A phenylalanine set in a helix, with a tyrosine on a nearby strand and a glutamate in a nearby loop, marks the site considered here on CD59 glycoprotein from Pongo abelii. The target is the protein's UPAR/Ly6 domain, and its partner is a helical minibinder of 67 residues.

The target sequence is: LQCYSCPNPTADCKTAVNCSSGFDACLITKAGLRVYNQCWKFEHCTFNEVTTRLKESELTYHCCKKDLCNINEQLENGGTSLS

The starting binder is: QNRHPLSPAFVRQVRREARMAMASDSSRMMENAMGMATFMLNKSRSARLRAYARRALRILRRKLRAQ

Modelled complex:
């Protein structure tokens, strides 16, 4: 699985990585102006896990299981994009 | 610890996640929705949003116990 992954929060992460074994999801998180992109475990796709691991409080996030899917549009379209 | 206005995007996600959790048997979805609703209950300055959060938590707790 490939995800966008940047070591520091940035509004425009374009670095693609192959996720290590055990990561089965991509995560995008927005907390104010900070945008995080990283490989993730789908079982950890909960508000409490994301806030705890990123040390953020008020945030939105989206987990997805396709290559390079963790893009800003997923945060806005996640609830309105029907399959 | 003080209450503050919550962003519209956060409020939309809380409502979306709660709705999905009510329609699912996924413990991940229920835990997620309960965590977000708890944050809204503790931090929102809007009595209307806090009332929504209390109701969502009540429903999700009953659903979790029924599994």
């Amino acid at each position: 699985l490939q995800c966008y992954s940047c070591p520091n929060p940035t509004a425009d992460c374009k670095t693609a990585v192959n996720c290590s074994s055990g990561f089965d999801a991509c995560l995008i998180t927005k907390a104010g102006l900070r945008v995080y992109n990283q490989c993730w475990k789908f079982e950890h796709c909960t508000f409490n896990e994301v806030t705890t691991r990123l040390k953020e409080s008020e945030l939105t996030y989206h987990c997805c299981k396709k290559d390079l899917c963790n893009i800003n549009e997923q945060l806005e379209n996640g609830g309105t994009s029907l399959s | 610890q003080n209450r503050h206005p919550l962003s519209p995007a956060f409020v939309r996600q809380v409502r979306r996640e709660a709705r999905m959790a009510m329609a699912s048997d996924s413990s991940r979805m229920m835990e997620n929705a309960m965590g977000m609703a708890t944050f809204m209950l503790n931090k929102s300055r809007s009595a209307r949003l806090r009332a929504y959060a209390r109701r969502a938590l009540r429903i999700l707790r009953r659903k979790l116990r029924a599994q």

All structures and binding outcomes below are computed predictions, and none has been measured.

In the starting model, the binder's Phe10, Met36 and Phe39 gather around that phenylalanine, target Phe47. Binder Ser7 hydrogen-bonds to the glutamate, Glu58, and binder Gln13 and Asn32 engage the tyrosine, Tyr61. Each candidate is made from, and compared with, the best design so far, called the template.

The first candidate has arginine in place of His4, a binder loop residue that only grazes target Glu58. With this mutation, predicted binding is about the same as for the template, which is retained. Arg4 forms a salt bridge with Glu58, and binder Leu6 also comes to rest against that glutamate. An exposed charge pair may gain little once the costs of shedding water and ordering a long side chain are paid.

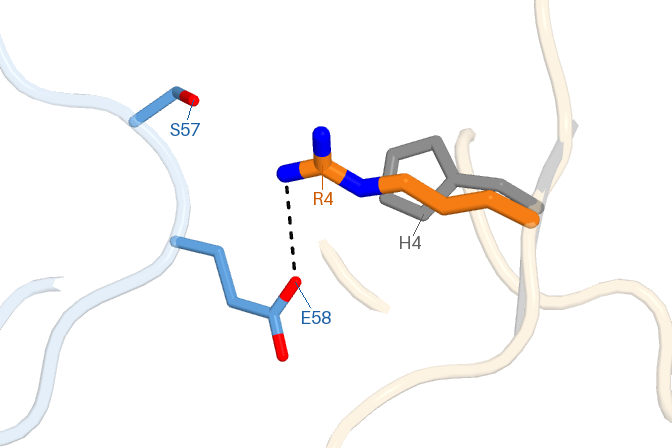
Arginine in place of His4 is shown near target Ser57 and Glu58, with the old side chain gray, the new one orange and the target's residues blue. In every panel, a dashed line is a polar contact in that particular model; the text goes by what most predictions agree on, which may be fewer bonds.

Isoleucine in place of Gln13 alters a residue of the binder's first helix that lies against target Thr60 and hydrogen-bonds to the backbone of Tyr61. The computed verdict is slightly destabilizing for binding, and the mutation is dropped. The isoleucine cannot be placed reliably, but its side chain has no polar group, so loss of the hydrogen bond is a plausible cause.

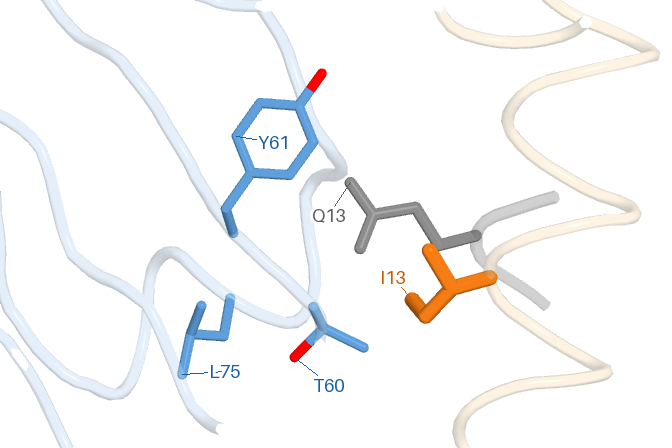
Isoleucine in place of Gln13 is shown with target Thr60, Tyr61 and Leu75.

In the binder's second helix, Phe39 contacts target Phe47, Ser57 and Glu58. Serine in its place yields a binder predicted to grip the target less firmly than the template does. The serine's position is uncertain, though so small and polar a group probably cannot cover the surface that the aromatic ring buries. Phe39 stays.

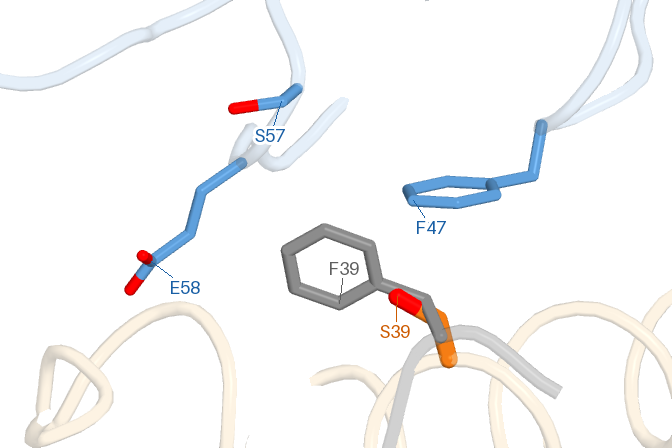
Serine in place of Phe39 is shown with target Phe47, Ser57 and Glu58.

Histidine in place of Ser7 changes a binder loop residue that hydrogen-bonds to target Glu58 through both backbone and side chain. In this event, affinity is expected to stay put, and the template stands. His7 keeps only the backbone bond, which suggests that the serine hydroxyl is dispensable.

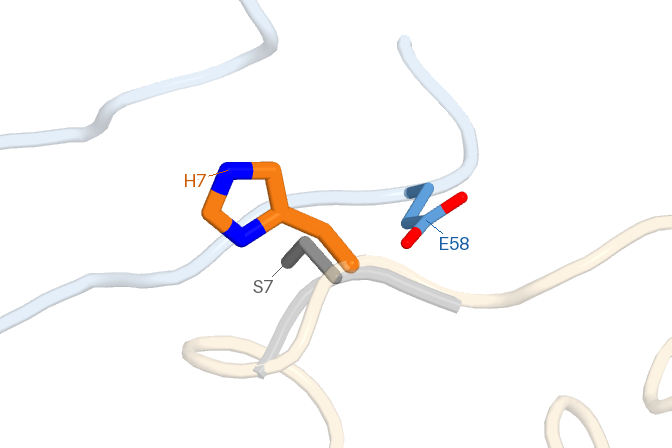
Histidine in place of Ser7 is shown beside target Glu58.

The next candidate has asparagine in place of Leu49, which sits in the binder's third helix and makes no lasting contact with the target. Following this mutation, the modelled complex is less stable, so leucine is kept. No dependable placement emerges for the asparagine, and interface contacts do not explain the loss. A polar residue with low helix propensity may disturb the binder's own fold.

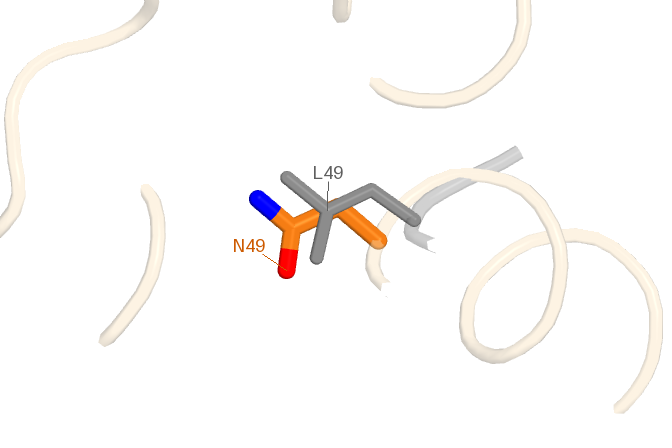
Asparagine in place of Leu49 is shown with no target residue near enough to draw.

Another candidate combines arginine in place of Met20, in the first helix, with glutamate in place of Met29 and tyrosine in place of Glu31, in the second. Neither methionine touches the target consistently, and Glu31 merely brushes target Thr46. This variant's predicted affinity stays level with the template's, and none of the mutations is adopted. Arg20 lies against target Ser81 and Leu82 and hydrogen-bonds to the Ser81 backbone, Glu29 skims Leu82 and Ser83, and Tyr31 finds no regular partner. Binder Glu17 also gains hydrogen bonds to target Thr80 and Ser81. These contacts all involve the end of the target chain, which may be too mobile to reward them.

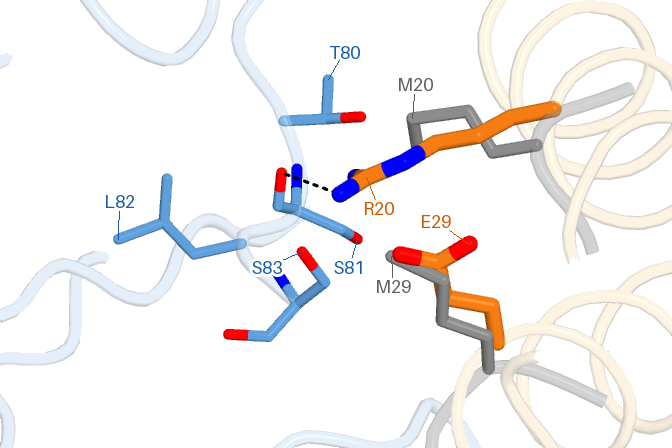
Arginine in place of Met20 and glutamate in place of Met29 are shown with target Thr80, Ser81, Leu82 and Ser83.

Arg16, in the binder's first helix, rests against target Gly78. With glutamine in its place, computed binding is about as strong as for the template, which again stands. The glutamine's contacts are unresolved, but the result suggests that this position depends little on arginine's charge or reach.

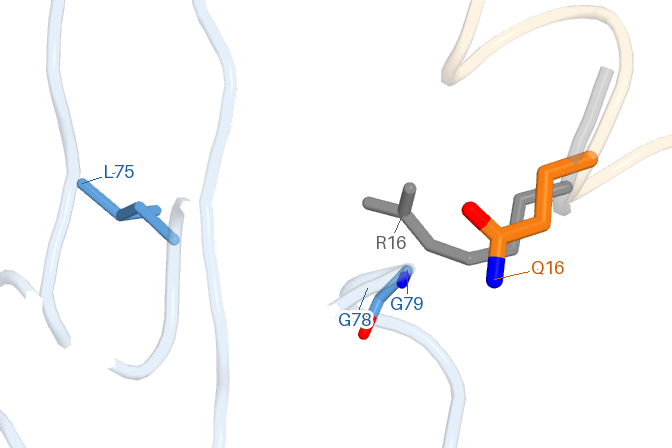
Glutamine in place of Arg16 is shown with target Leu75, Gly78 and Gly79.

Tyrosine in place of Glu31 next appears alone, replacing the binder side chain that brushes target Thr46. The prediction is neutral for binding, and the glutamate remains. Tyr31 again makes no persistent contact. Elsewhere, binder Gln13, Glu17 and Met20 gain contacts with target Tyr61, Ser81 and Leu82, respectively, to no evident benefit.

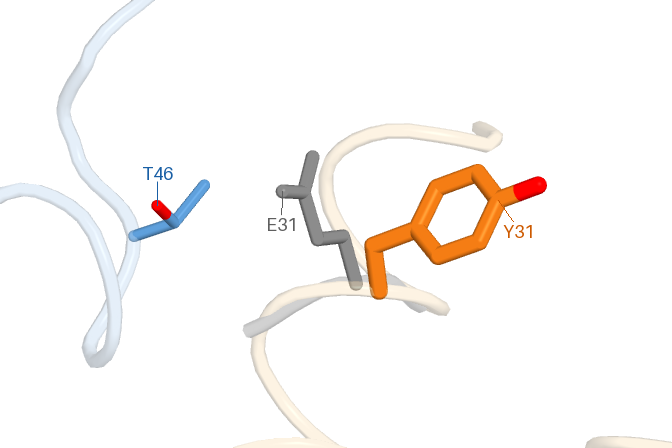
Tyrosine in place of Glu31 is shown near target Thr46.

Ala56 lies in the binder's third helix, without sustained target contact. Valine in its place yields a binder predicted to grip slightly more firmly, and this becomes the template. Val56 does not engage the target either, and binder Arg28 ceases to lean on target Glu43, so the contacts leave the gain unexplained. The larger side chain might improve packing within the binder.

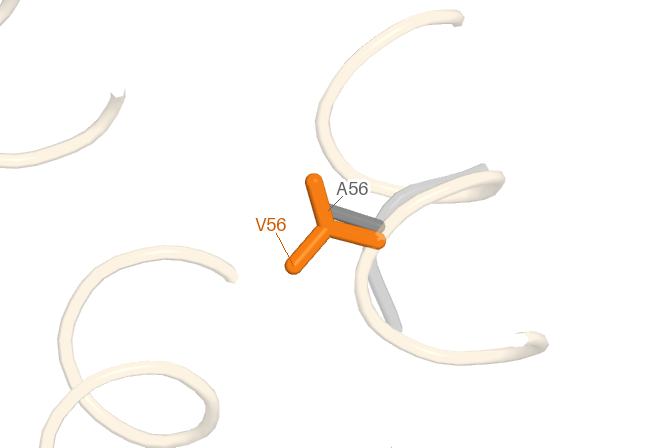
Valine in place of Ala56 is shown with no target residue within drawing range.

The following candidate has tyrosine in place of Phe10, isoleucine in place of Gln13 and tyrosine in place of Arg28. From the first helix, Phe10 contacts target Phe47 and Glu58, while Gln13 meets Thr60 and the Tyr61 backbone. From the second, Arg28 lies against target Phe42 and hydrogen-bonds to the Cys45 backbone. Under these mutations, affinity is expected to fall sharply, and the template is kept. None of the new side chains can be located with confidence. Lost hydrogen bonds and a hydroxyl forced toward Phe47 could both contribute. The blame cannot be apportioned, although isoleucine alone carries only a slight predicted cost in the earlier candidate.

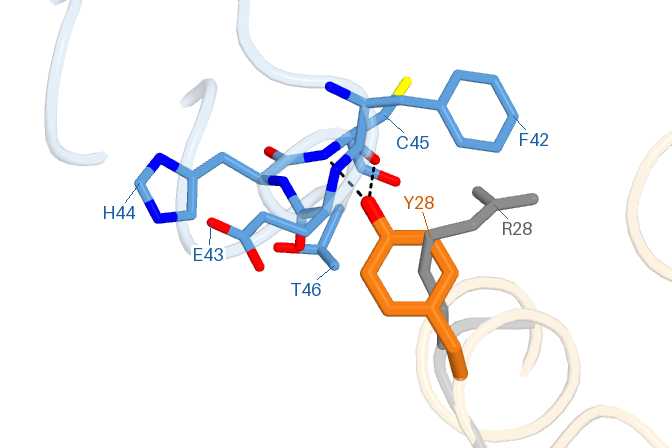
Tyrosine in place of Arg28 is shown with target Phe42, Glu43, His44, Cys45 and Thr46.

Threonine in place of Phe39 returns to the binder ring that covers target Phe47, Ser57 and Glu58. Following this mutation, the complex is predicted to be less stable, and phenylalanine is retained. The model leaves the threonine's placement in doubt. Like serine, it is probably too short and polar to substitute for a broad hydrophobic face.

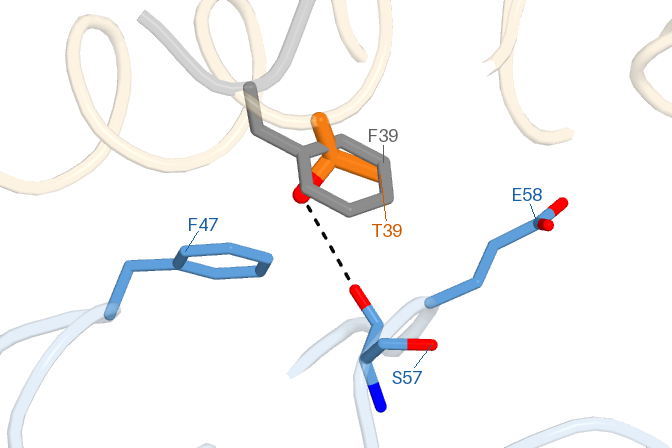
Threonine in place of Phe39 is shown with target Phe47, Ser57 and Glu58.

Threonine in place of Asn32 changes a second-helix residue that touches target Thr46 and hydrogen-bonds to Tyr61 and the Phe47 backbone. This variant's predicted affinity rises above the template's, and it is carried forward. Thr32 preserves the hydrogen bonds and trades the Thr46 contact for packing against Tyr61. Its hydroxyl appears to do the amide's polar work, while its methyl group may suit the aromatic neighbour in this template.

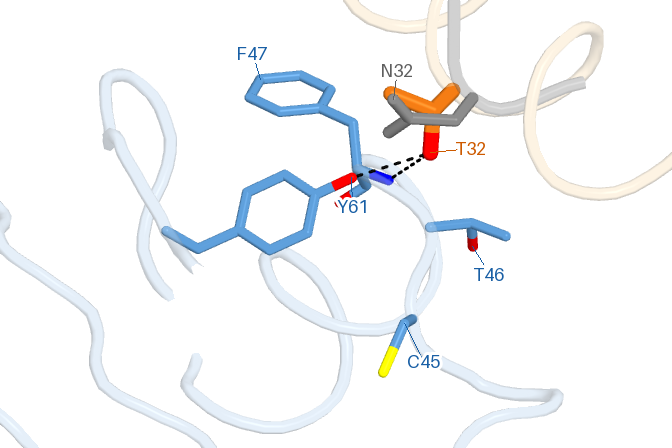
Threonine in place of Asn32 is shown with target Cys45, Thr46, Phe47 and Tyr61.

One helical turn along, binder Gly35 scarcely reaches target Phe47 and Asn48. With alanine in its place, predicted binding is far stronger, and the candidate becomes the template. Ala35 sits against Phe47. The added methyl group probably fills a gap beside the ring, and alanine may also steady the helix, which flexible glycine supports poorly.

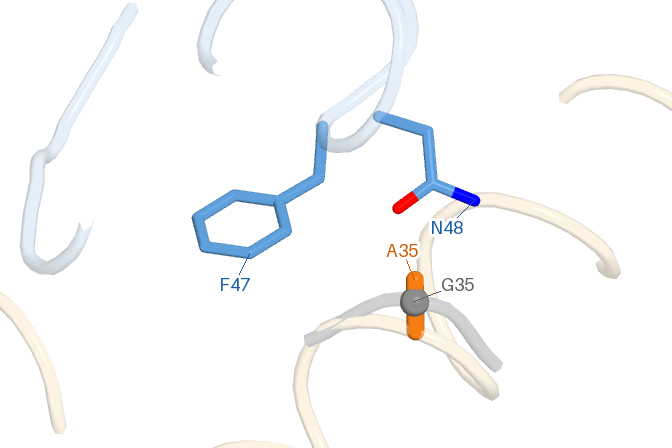
Alanine in place of Gly35 is shown with target Phe47 and Asn48.

A further candidate has isoleucine in place of Met22, glutamate in place of Met29 and asparagine in place of Thr32. The methionines, in the binder's first and second helices, lack regular target contact, whereas Thr32 rests on target Tyr61 and hydrogen-bonds to it and to the Phe47 backbone. The computed verdict is stabilizing for binding, and all three mutations are kept. Asn32 maintains the hydrogen bonds and again touches Thr46, while Ile22 and Glu29 form no lasting target contacts. Binder Arg28 gives up packing against target Phe42 and Cys45 and gains hydrogen bonds to the Phe42 and Glu43 backbones, and binder Glu31 loses contact with Thr46. No single mutation can be credited, so the result does not establish that asparagine surpasses threonine.

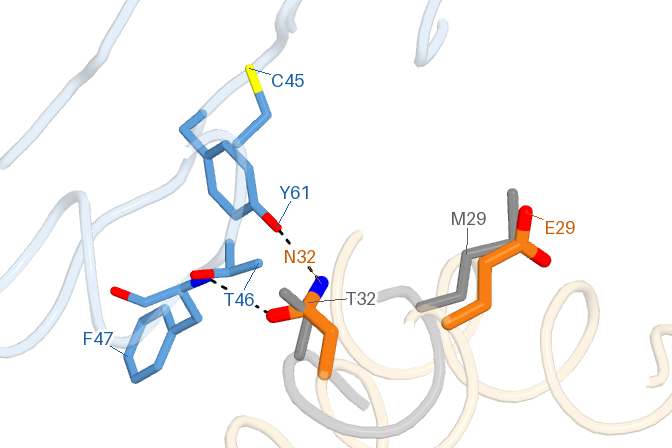
Asparagine in place of Thr32 and glutamate in place of Met29 are shown with target Cys45, Thr46, Phe47 and Tyr61.

This candidate is the best overall, with a confidently modelled interface and predicted binding far better than that of the starting binder. It differs from the start by Ile22, Glu29, Ala35 and Val56.

Its sequence is: QNRHPLSPAFVRQVRREARMAIASDSSREMENAMAMATFMLNKSRSARLRAYARRVLRILRRKLRAQ

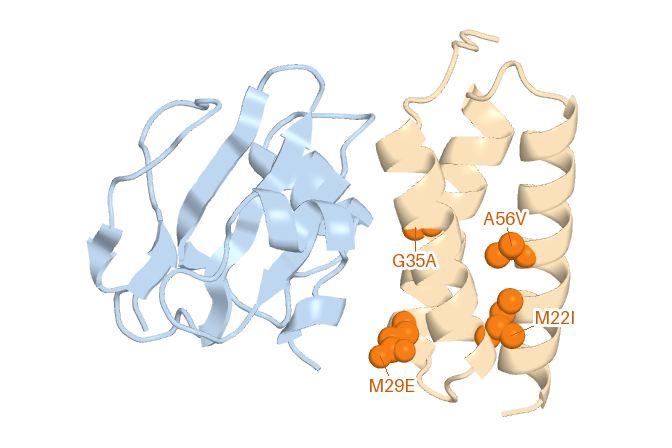
The whole final complex is shown with the target pale blue, the binder pale orange and the side chains that differ from the start as orange spheres.

The predictions favor a binder that surrounds target Phe47 with hydrophobic side chains, here Phe10, Met36 and Phe39, with the clearest evidence for a large one at position 39. They strongly favor alanine over glycine at binder position 35, although its contact with Phe47 is not among the steady ones in the final model. Around this core, they favor asparagine or threonine at position 32, hydrogen-bonding to target Tyr61 and the Phe47 backbone, and more mildly glutamine at position 13, reaching the Tyr61 backbone. The best model also retains a backbone hydrogen bond from binder position 7 to target Glu58, a salt bridge from binder Arg12 to target Glu76, and hydrogen bonds from binder Arg28 to the target loop at Phe42 and Glu43, though neither arginine is tested alone.

The predictions disfavor small polar residues at binder position 39, asparagine in place of Leu49, and the combination of tyrosines at positions 10 and 28 with isoleucine at 13. An added salt bridge to target Glu58 and extra contacts with the target's tail bring no computed gain, whereas the largest comes from a single methyl group beside Phe47.